Student: The target is dihydrofolate reductase from Gammaproteobacteria: MDISLIVALANERVIGKLGTIPWELSHDMLWFKYHTLNKPIIMGRKTFDSIGKKPLLNRFNIVLSRSLVQNRYASDLVFVSTPEEALWISAKICNYFISEVMVIGGAQIYDLFLPYVNHLYITYINMNVFGDVFFPSYREGEWNEIFTRSYCLFPFVNYTYCFKIFERCVKYYYNL

The starting minibinder is: PSEEEEIMIMIAIIRFLIKQLMQLLKAKKKKGDDDDDGEELDEEIERLIRKIRKAIKKLKEMIKKFRKRRR

A model of the two together, with the target as the first chain:
């Protein structure tokens, strides 16, 4: 099982402001969909609430929440209380389907799972945004860039953006 | 997770796999029967059916083990 993480960052690693994303980018939405479809995905309860309290279609949704949840085992949606349980479920579905699980946020969830992540799918948006939610810092020396594609959508938007994939140099191997 | 929770998770996984199979079958119907893309899709459908059968077999074993321990 490969544990991956997907995130969109503005300058200074900003990912949000008071539980909201301060930008809207259709190409980032397509990138996100392409890399999460047909995979188990791990998110926090705040992220689940922000997407309308409904599972993302065509993905196996795993929501990490400390609160008690009735009916925690719905079709393609499960609630778990610990990171270990989230990884256990991800490993079970990866035995029968795609061997990659995607951590989709938010910030606290990124912090919890980053030590186990071998691939970073990052959208860099060259935009200065004042925000109070940040992606954890990571050392470039620990990561190899294996994919990059840059876009300039001037005049449609006033900023550039770049999709990158990083691979961890010393990989973590999950054992059940 | 408890044995009952493991069973419920496996059921959720099987339902997800069946949904993925239904999507592949729908995609095959749209592409028609007479192209190379149809042949690749047939192989993917067959692989997914085998995975679903394996998951159902595992679920049956888990239920049998759960009932034996309840004695």
């Amino acid at each position: 099982m490969d544990i991956s993480l997907i995130v969109a960052l503005a300058n200074e690693r900003v990912i949000g402001k008071l539980g909201t994303i301060p930008w809207e980018l259709s190409h980032d939405m397509l990138w996100f969909k392409y890399h999460t479809l047909n995979k188990p995905i791990i998110m926090g309860r705040k992220t689940f609430d922000s997407i309308g309290k409904k599972p993302l279609l065509n993905r196996f949704n795993i929501v990490l929440s400390r609160s008690l949840v009735q009916n925690r085992y719905a079709s393609d949606l499960v609630f778990v209380s610990t990171p270990e349980e989230a990884l256990w479920i991800s490993a079970k579905i990866c035995n029968y389907f795609i061997s990659e699980v995607m951590v989709i946020g938010g910030a606290q969830i990124y912090d919890l799972f980053l030590p186990y992540v071998n691939h970073l799918y990052i959208t860099y948006i060259n935009m200065n945004v004042f925000g109070d939610v940040f992606f954890p810092s990571y050392r470039e020396g620990e990561w190899n860039e294996i994919f990059t594609r840059s876009y300039c959508l001037f005049p449609f938007v006033n900023y550039t953006y770049c999709f990158k994939i990083f691979e961890r140099c010393v990989k973590y191997y999950y054992n059940l | 997770p408890s044995e009952e929770e493991e069973i419920m998770i496996m059921i959720a996984i099987i339902r997800f796999l069946i949904k993925q199979l239904m999507q592949l079958l729908k995609a095959k119907k749209k592409k028609g029967d007479d192209d190379d893309d149809g042949e690749e899709l047939d192989e993917e459908i067959e692989r997914l059916i085998r995975k679903i059968r394996k998951a159902i077999k595992k679920l049956k074993e888990m239920i049998k083990k759960f009932r034996k321990r309840r004695r």

Where do they meet?

Tutor: The binder's first helix lies across target Phe60, on a strand, and Trp88, Ile89, Lys92 and Ile93, on a helix, reaching Asn58, Tyr73 and Asp76 nearby. Both binder helices meet the target loop carrying Tyr96 and Phe97. Every structure and outcome here is computed, and none is measured.

Student: Each design alters the parent, the best binder so far. What about G38Y+K51H? In the binder's second helix, Gly38 has no lasting contact and Lys51 rests on target Tyr96.

Tutor: The pair is predicted to be tolerated, but the parent stays. Tyr38 finds no partner, and His51 simply takes over the contact with Tyr96.

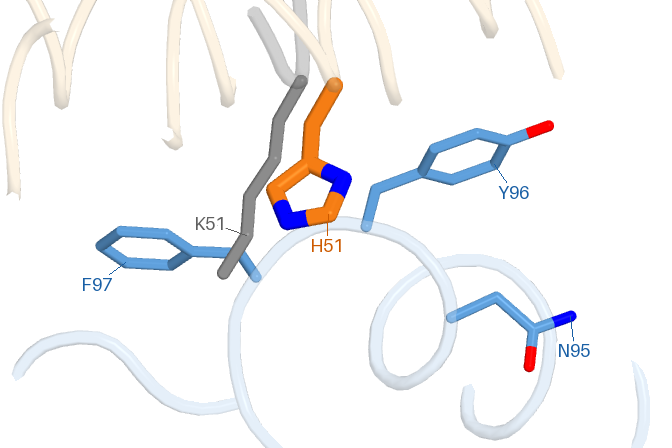
K51H beside target Asn95, Tyr96 and Phe97, with the old side chain gray, the new one orange and target residues blue. In every panel, a dashed line is a polar contact in that particular model; the text follows the consensus of the predictions, so the two can differ.

Student: And F16L+L48I? Binder Phe16 sits among target Asn58, Arg59, Phe60, Asp76 and Phe97, while Leu48 grazes Phe97.

Tutor: The modelled interaction gets weaker, and no reliable pose emerges. Leucine may be unable to fill the space of a broad aromatic ring, though the swap at 48 could contribute.

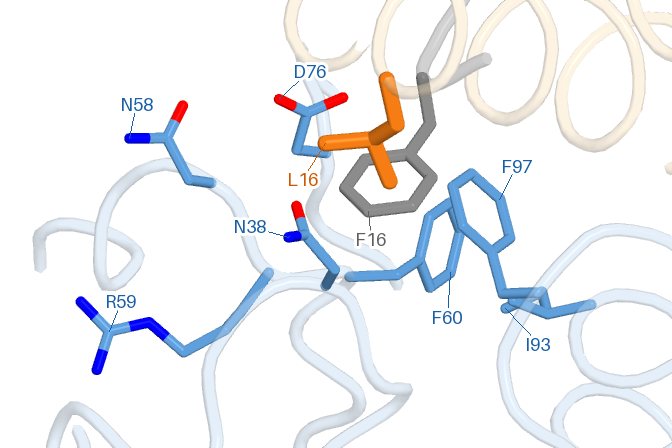
F16L with target Asn58, Arg59, Phe60, Asp76 and Phe97.

Student: What of M8I+A12K+K65Q? Binder Met8 touches target Tyr73, Ala12 touches Phe60, and Lys65 has no regular partner.

Tutor: Predicted binding hardly changes, so the parent stands. Lys12 lies along target Phe60, Ser75 and Val78 and hydrogen-bonds to the backbone of Ala74 and Leu77. However, binder positions 8 and 9 lose Tyr73, perhaps offsetting that gain.

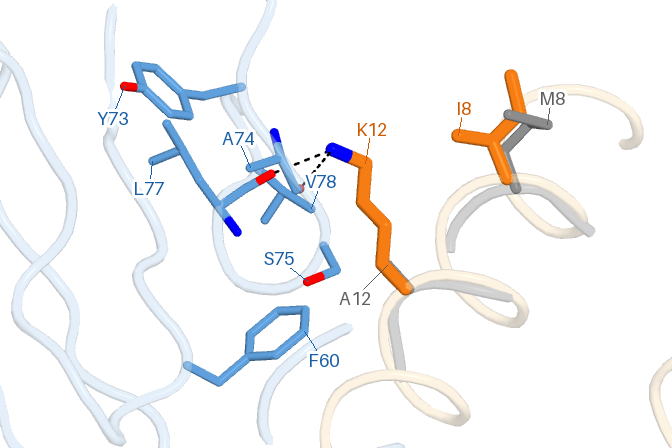
A12K and M8I near target Phe60, Tyr73, Ala74, Leu77 and Val78.

Student: How about M8L+A12K+Q20Y? Binder Gln20 rests against target Phe97.

Tutor: This is predicted to improve binding, and it becomes the parent. Leu8 loses Tyr73, Lys12 makes the same backbone bonds, and Tyr20 spans target Asn38 and Phe97. Since the previous design also had Lys12, the added ring is a plausible cause, but the two designs differ at 8 and 65 too.

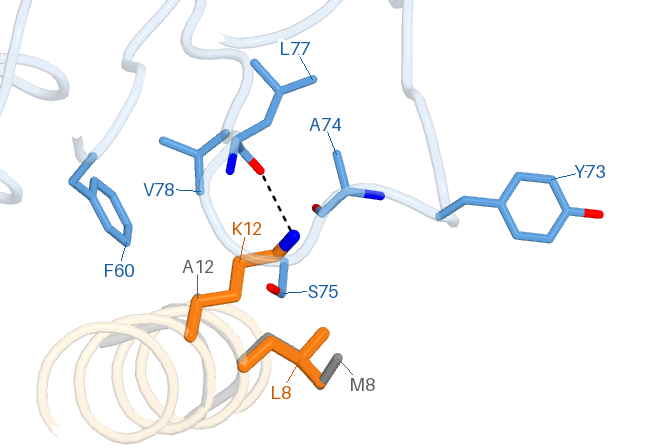
A12K and M8L near target Phe60, Tyr73, Ala74, Leu77 and Val78.

Student: What happens with P1M+K19N? Binder Pro1 touches target Trp88, and Lys19 forms a salt bridge with Asp76.

Tutor: The modelled interaction gets stronger, and both swaps carry forward. Met1 reaches target Glu85 as well as Trp88, while Asn19 trades the salt bridge for a hydrogen bond to Asn58. The flexible methionine may cover the target helix better, though either swap could be responsible.

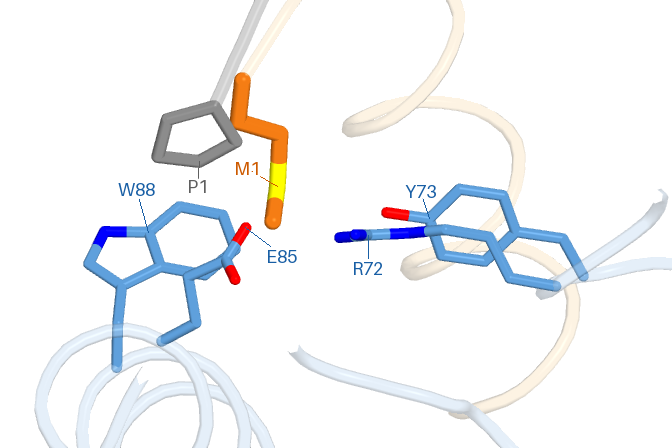
P1M with target Arg72, Tyr73, Glu85 and Trp88.

Student: And E6I+E44R? Binder Glu6 leans on target Trp88, and Glu44, in the second helix, holds no lasting contact.

Tutor: They are predicted to be tolerated, without displacing the parent. Ile6 keeps Trp88 and Arg44 reaches target Phe97, but binder Phe16 loses Phe97 and Ile13 loses Lys92. Gains and losses may cancel.

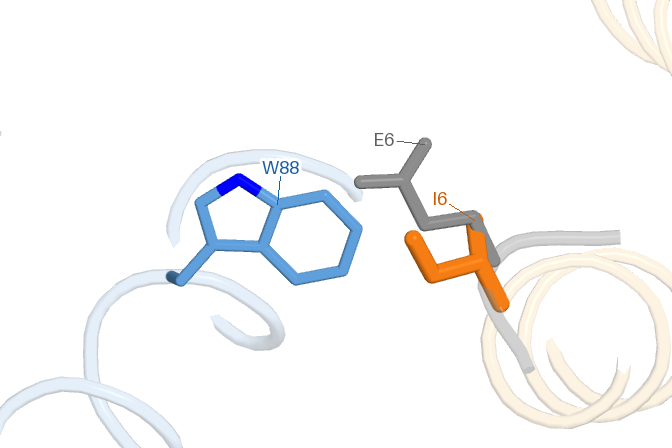
E6I against target Trp88.

Student: What about E44Q+K51H? Binder Lys51 now touches target Tyr96 and hydrogen-bonds to the backbone of Phe97.

Tutor: The combination is predicted to be advantageous and becomes the parent. The binder shifts its pose: Gln44 meets target Phe97, while His51 contacts Asn95 and hydrogen-bonds to the backbone of Lys92 and Ile93. Carbonyls near a helix end often have room for such a donor. K51H brought no gain earlier, so any benefit seems to depend on Gln44 or the intervening swaps.

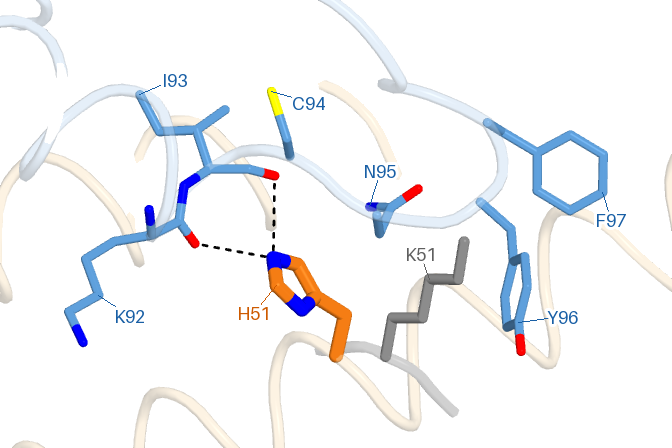
K51H with target Lys92, Ile93, Asn95, Tyr96 and Phe97.

Student: Then E5L+K12D+Q44S? Binder Glu5 is now free of the target, Lys12 touches Phe60 and bonds to the Leu77 backbone, and Gln44 touches Phe97.

Tutor: Predicted binding is severely impaired, with no dependable pose. Aspartate is short, cannot donate lysine's hydrogen bond, and would bring negative charge near backbone carbonyls and target Asp76. That is a likely cause, although the other swaps may share the blame.

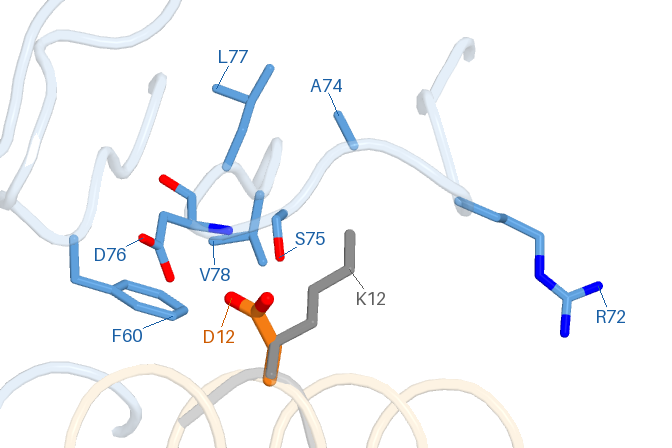
K12D, laid onto the parent's pose, near target Phe60, Ser75, Asp76 and Leu77.

Student: And F16V+L48M? Binder Phe16 now nestles among target Asn38, Arg59, Phe60, Asp76 and Ile93, while Leu48 brushes Asn95.

Tutor: The modelled interaction gets far weaker, and again the binder has no trustworthy placement. Valine is smaller than leucine and a poorer helix former, which fits the larger loss. Position 48 changes in both designs, however, so the ring's role remains an inference.

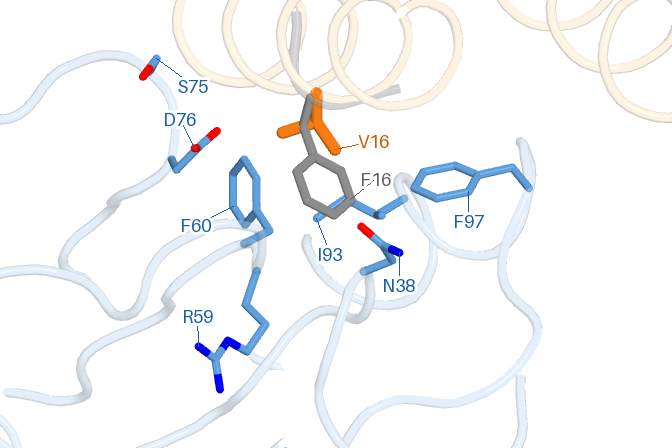
F16V with target Asn38, Arg59, Phe60, Asp76 and Ile93.

Student: What of E6H+I13A+Q44D? Binder Glu6 touches target Trp88, Gln44 touches Phe97, and Ile13 fits among Phe60, Ile89, Lys92 and Ile93.

Tutor: These are predicted to be damaging. His6 and Asp44 keep their predecessors' partners, but Ala13 reaches only Ile93. A gap in this hydrophobic patch is the likeliest explanation, though nothing isolates it.

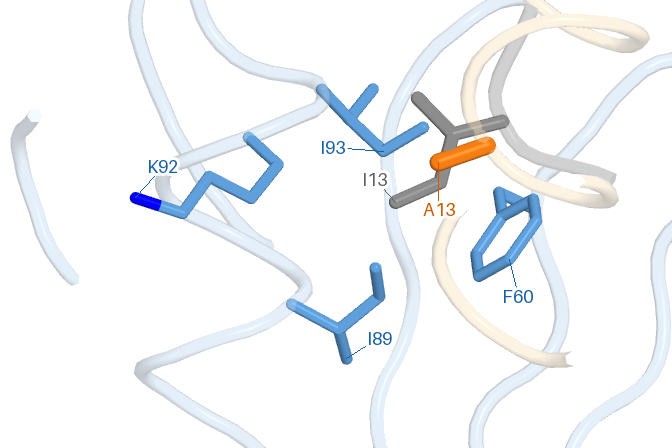
I13A with target Phe60, Ile89, Lys92 and Ile93.

Student: How about F16Y+R47Q? Binder Phe16 occupies the same niche, and Arg47 lies over target Tyr96 and Phe97.

Tutor: The modelled interaction holds level, and the parent is retained. Tyr16 keeps target Arg59, Phe60, Asp76 and Ile93 and hydrogen-bonds to the Asn38 backbone, while Gln47 keeps Phe97. Binder Asn19 and Gln23 lose hydrogen bonds, possibly cancelling the new one. The result fits a need for an aromatic ring at 16.

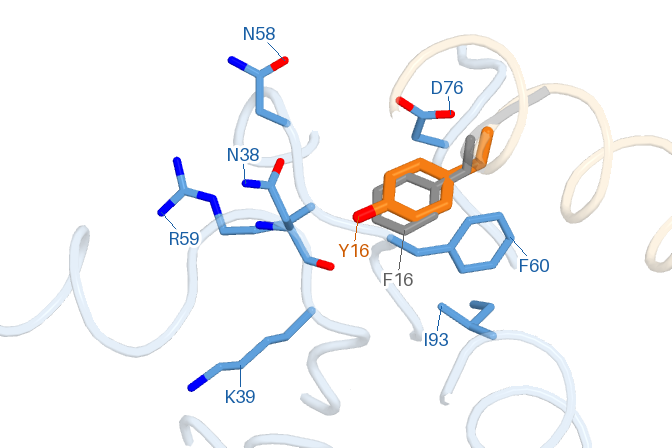
F16Y with target Asn38, Arg59, Phe60, Asp76 and Ile93.

Student: And L8M+I9H? Binder Leu8 has no settled contact, and Ile9 sits against target Ile89.

Tutor: That pair is predicted to impair binding greatly. Met8 stays clear of the target, His9 touches Val78 and Ile89, and binder Asn19 loses its bond to Asn58. The starting design already had Met8, so suspicion falls on burying a polar histidine against hydrophobic side chains.

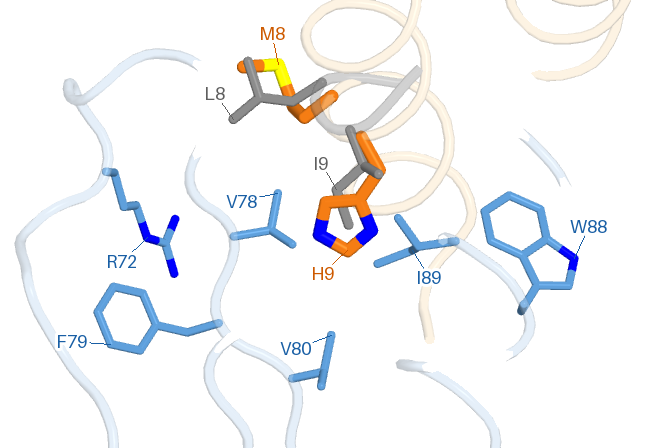
I9H and L8M near target Val78, Val80, Trp88 and Ile89.

Student: What about I13W+R47F? Binder Ile13 is in the patch around target Phe60 and Ile93, and Arg47 touches Tyr96 and Phe97.

Tutor: The modelled interaction becomes much weaker. Trp13 reaches target Pro40 and Ile98 but gives up Ile89 and Lys92, and Phe47 keeps only Phe97. Binder Phe16 also loses Ile93. Tryptophan may be too bulky to seat the helix properly, just as alanine seems too small, though Phe47 could matter too.

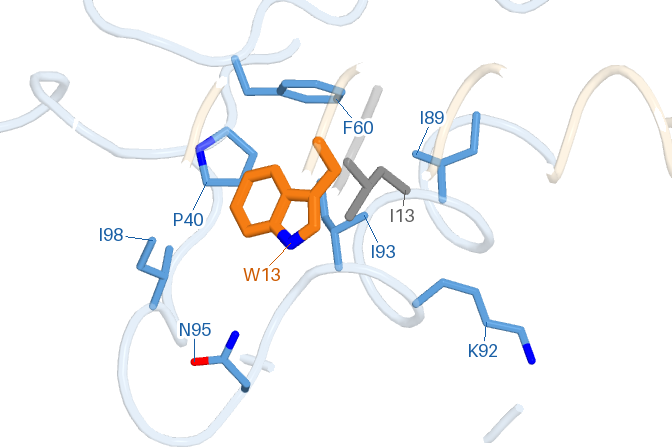
I13W with target Pro40, Phe60, Ile89, Lys92, Ile93 and Ile98.

Student: Then E6S+E43D+K58Q? Binder Glu6 touches target Trp88, Glu43 skims Phe97, and Lys58 has no stable partner.

Tutor: All together they are predicted to be tolerated, leaving the parent in place. Ser6 only grazes Trp88, Asp43 loses contact, and Gln58 hydrogen-bonds to target Lys92. These peripheral contacts appear to count for little.

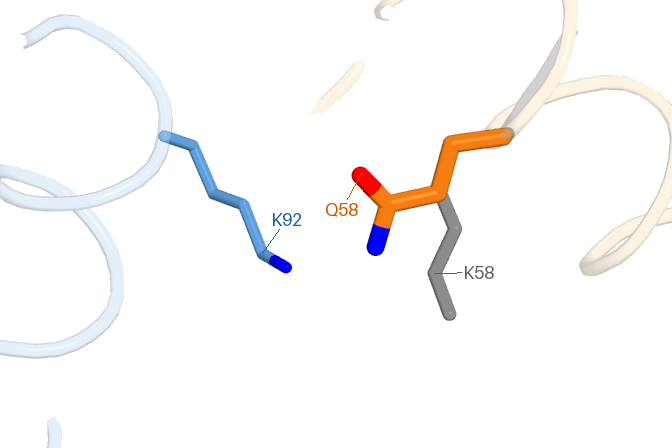
K58Q beside target Lys92.

Student: And L8F+Q44M? Binder Leu8 is still off the target, and Gln44 rests on target Phe97.

Tutor: Predicted binding is essentially unchanged, so neither swap is kept. Phe8 finds no partner and Met44 keeps Phe97, suggesting that this contact does not require glutamine's amide.

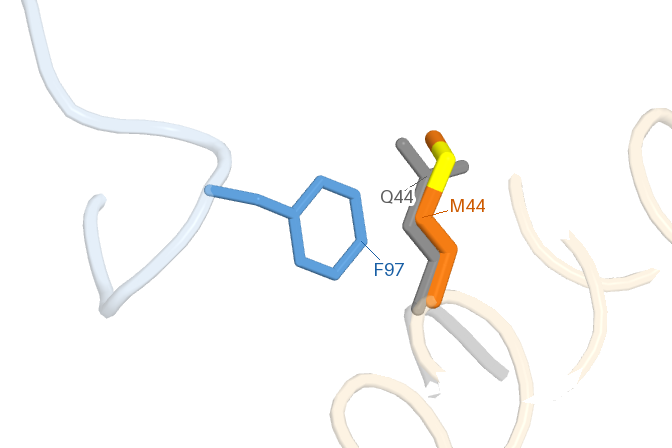
Q44M against target Phe97.

Student: What of E6Q+R47D? Binder Glu6 touches target Trp88, and Arg47 covers Tyr96 and Phe97.

Tutor: The modelled interaction gets stronger, giving a new parent. Gln6 keeps Trp88, while Asp47 keeps Phe97 and gains a hydrogen bond to target Asn95. A short carboxylate suits an asparagine partner and may explain the gain, but Gln6 cannot be ruled out.

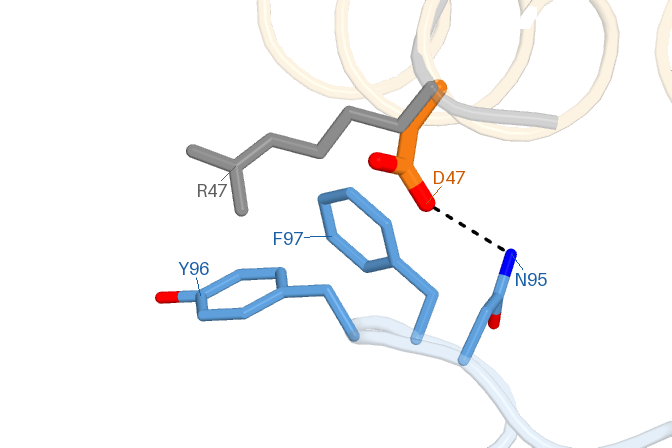
R47D with target Asn95, Tyr96 and Phe97.

Student: How about N19R+K58E? Binder Asn19 hydrogen-bonds to target Asn58, and binder Lys58 just brushes target Lys92.

Tutor: The swaps are predicted to be tolerated, and the parent stays. Arg19 forms a salt bridge with target Asp76, and Glu58 with Lys92, but binder Gln23 loses its bond to Asn38. Exposed salt bridges compete with water, which may be why they add nothing here.

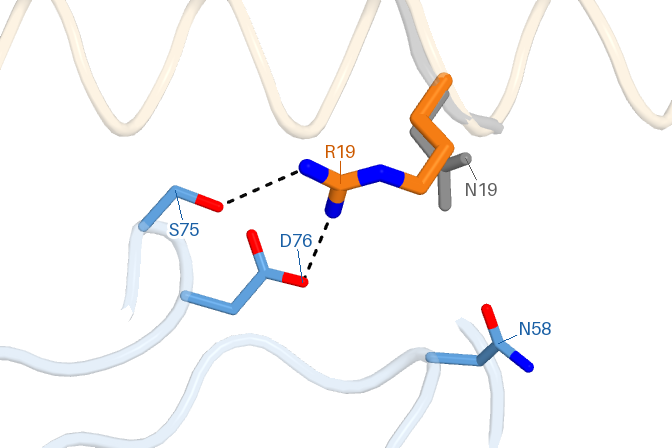
N19R with target Asn58, Ser75 and Asp76.

Student: Which design comes out best overall?

Tutor: The one carrying P1M+E6Q+M8L+A12K+K19N+Q20Y+E44Q+R47D+K51H. It is predicted to bind far better than the start, with a confidently modelled interface.

Its sequence is: MSEEEQILIMIKIIRFLINYLMQLLKAKKKKGDDDDDGEELDEQIEDLIRHIRKAIKKLKEMIKKFRKRRR

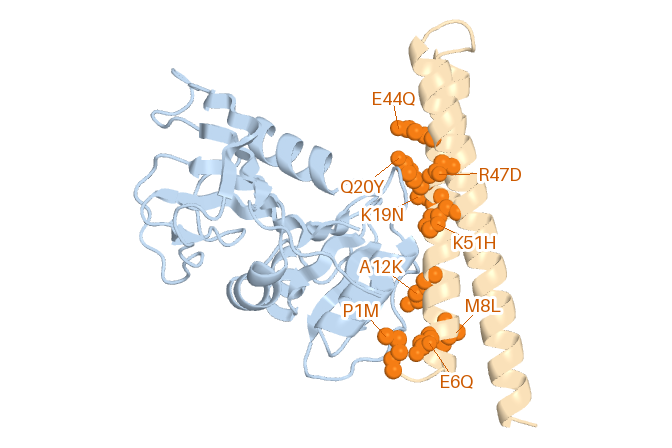
The final complex, with the target pale blue, the binder pale orange and side chains that differ from the start as orange spheres.

Student: So what does this target want from a binder?

Tutor: The predictions favor a hydrophobic stripe on the binder's first helix: isoleucine at 9 against target Ile89, a medium-sized hydrophobe like isoleucine at 13 between Phe60 and Ile93, and phenylalanine or tyrosine at 16 beside Arg59 and Phe60.

Around that stripe, they favor binder Lys12 bonding to the target's Leu77 backbone, Tyr20 against Asn38 and Ile98, and Met1 by Glu85. On the second helix, they favor Asp47 bonding to target Asn95, His51 bonding to the Lys92 and Ile93 backbone, and glutamine or methionine at 44 on Phe97. Binder positions 6, 8, 19 and 58 look permissive.

Swaps always come in groups here, so individual roles are inferred. With that caution, the predictions argue against histidine at binder position 9, aspartate at 12, a very small or very bulky residue at 13, and losing the aromatic ring at 16.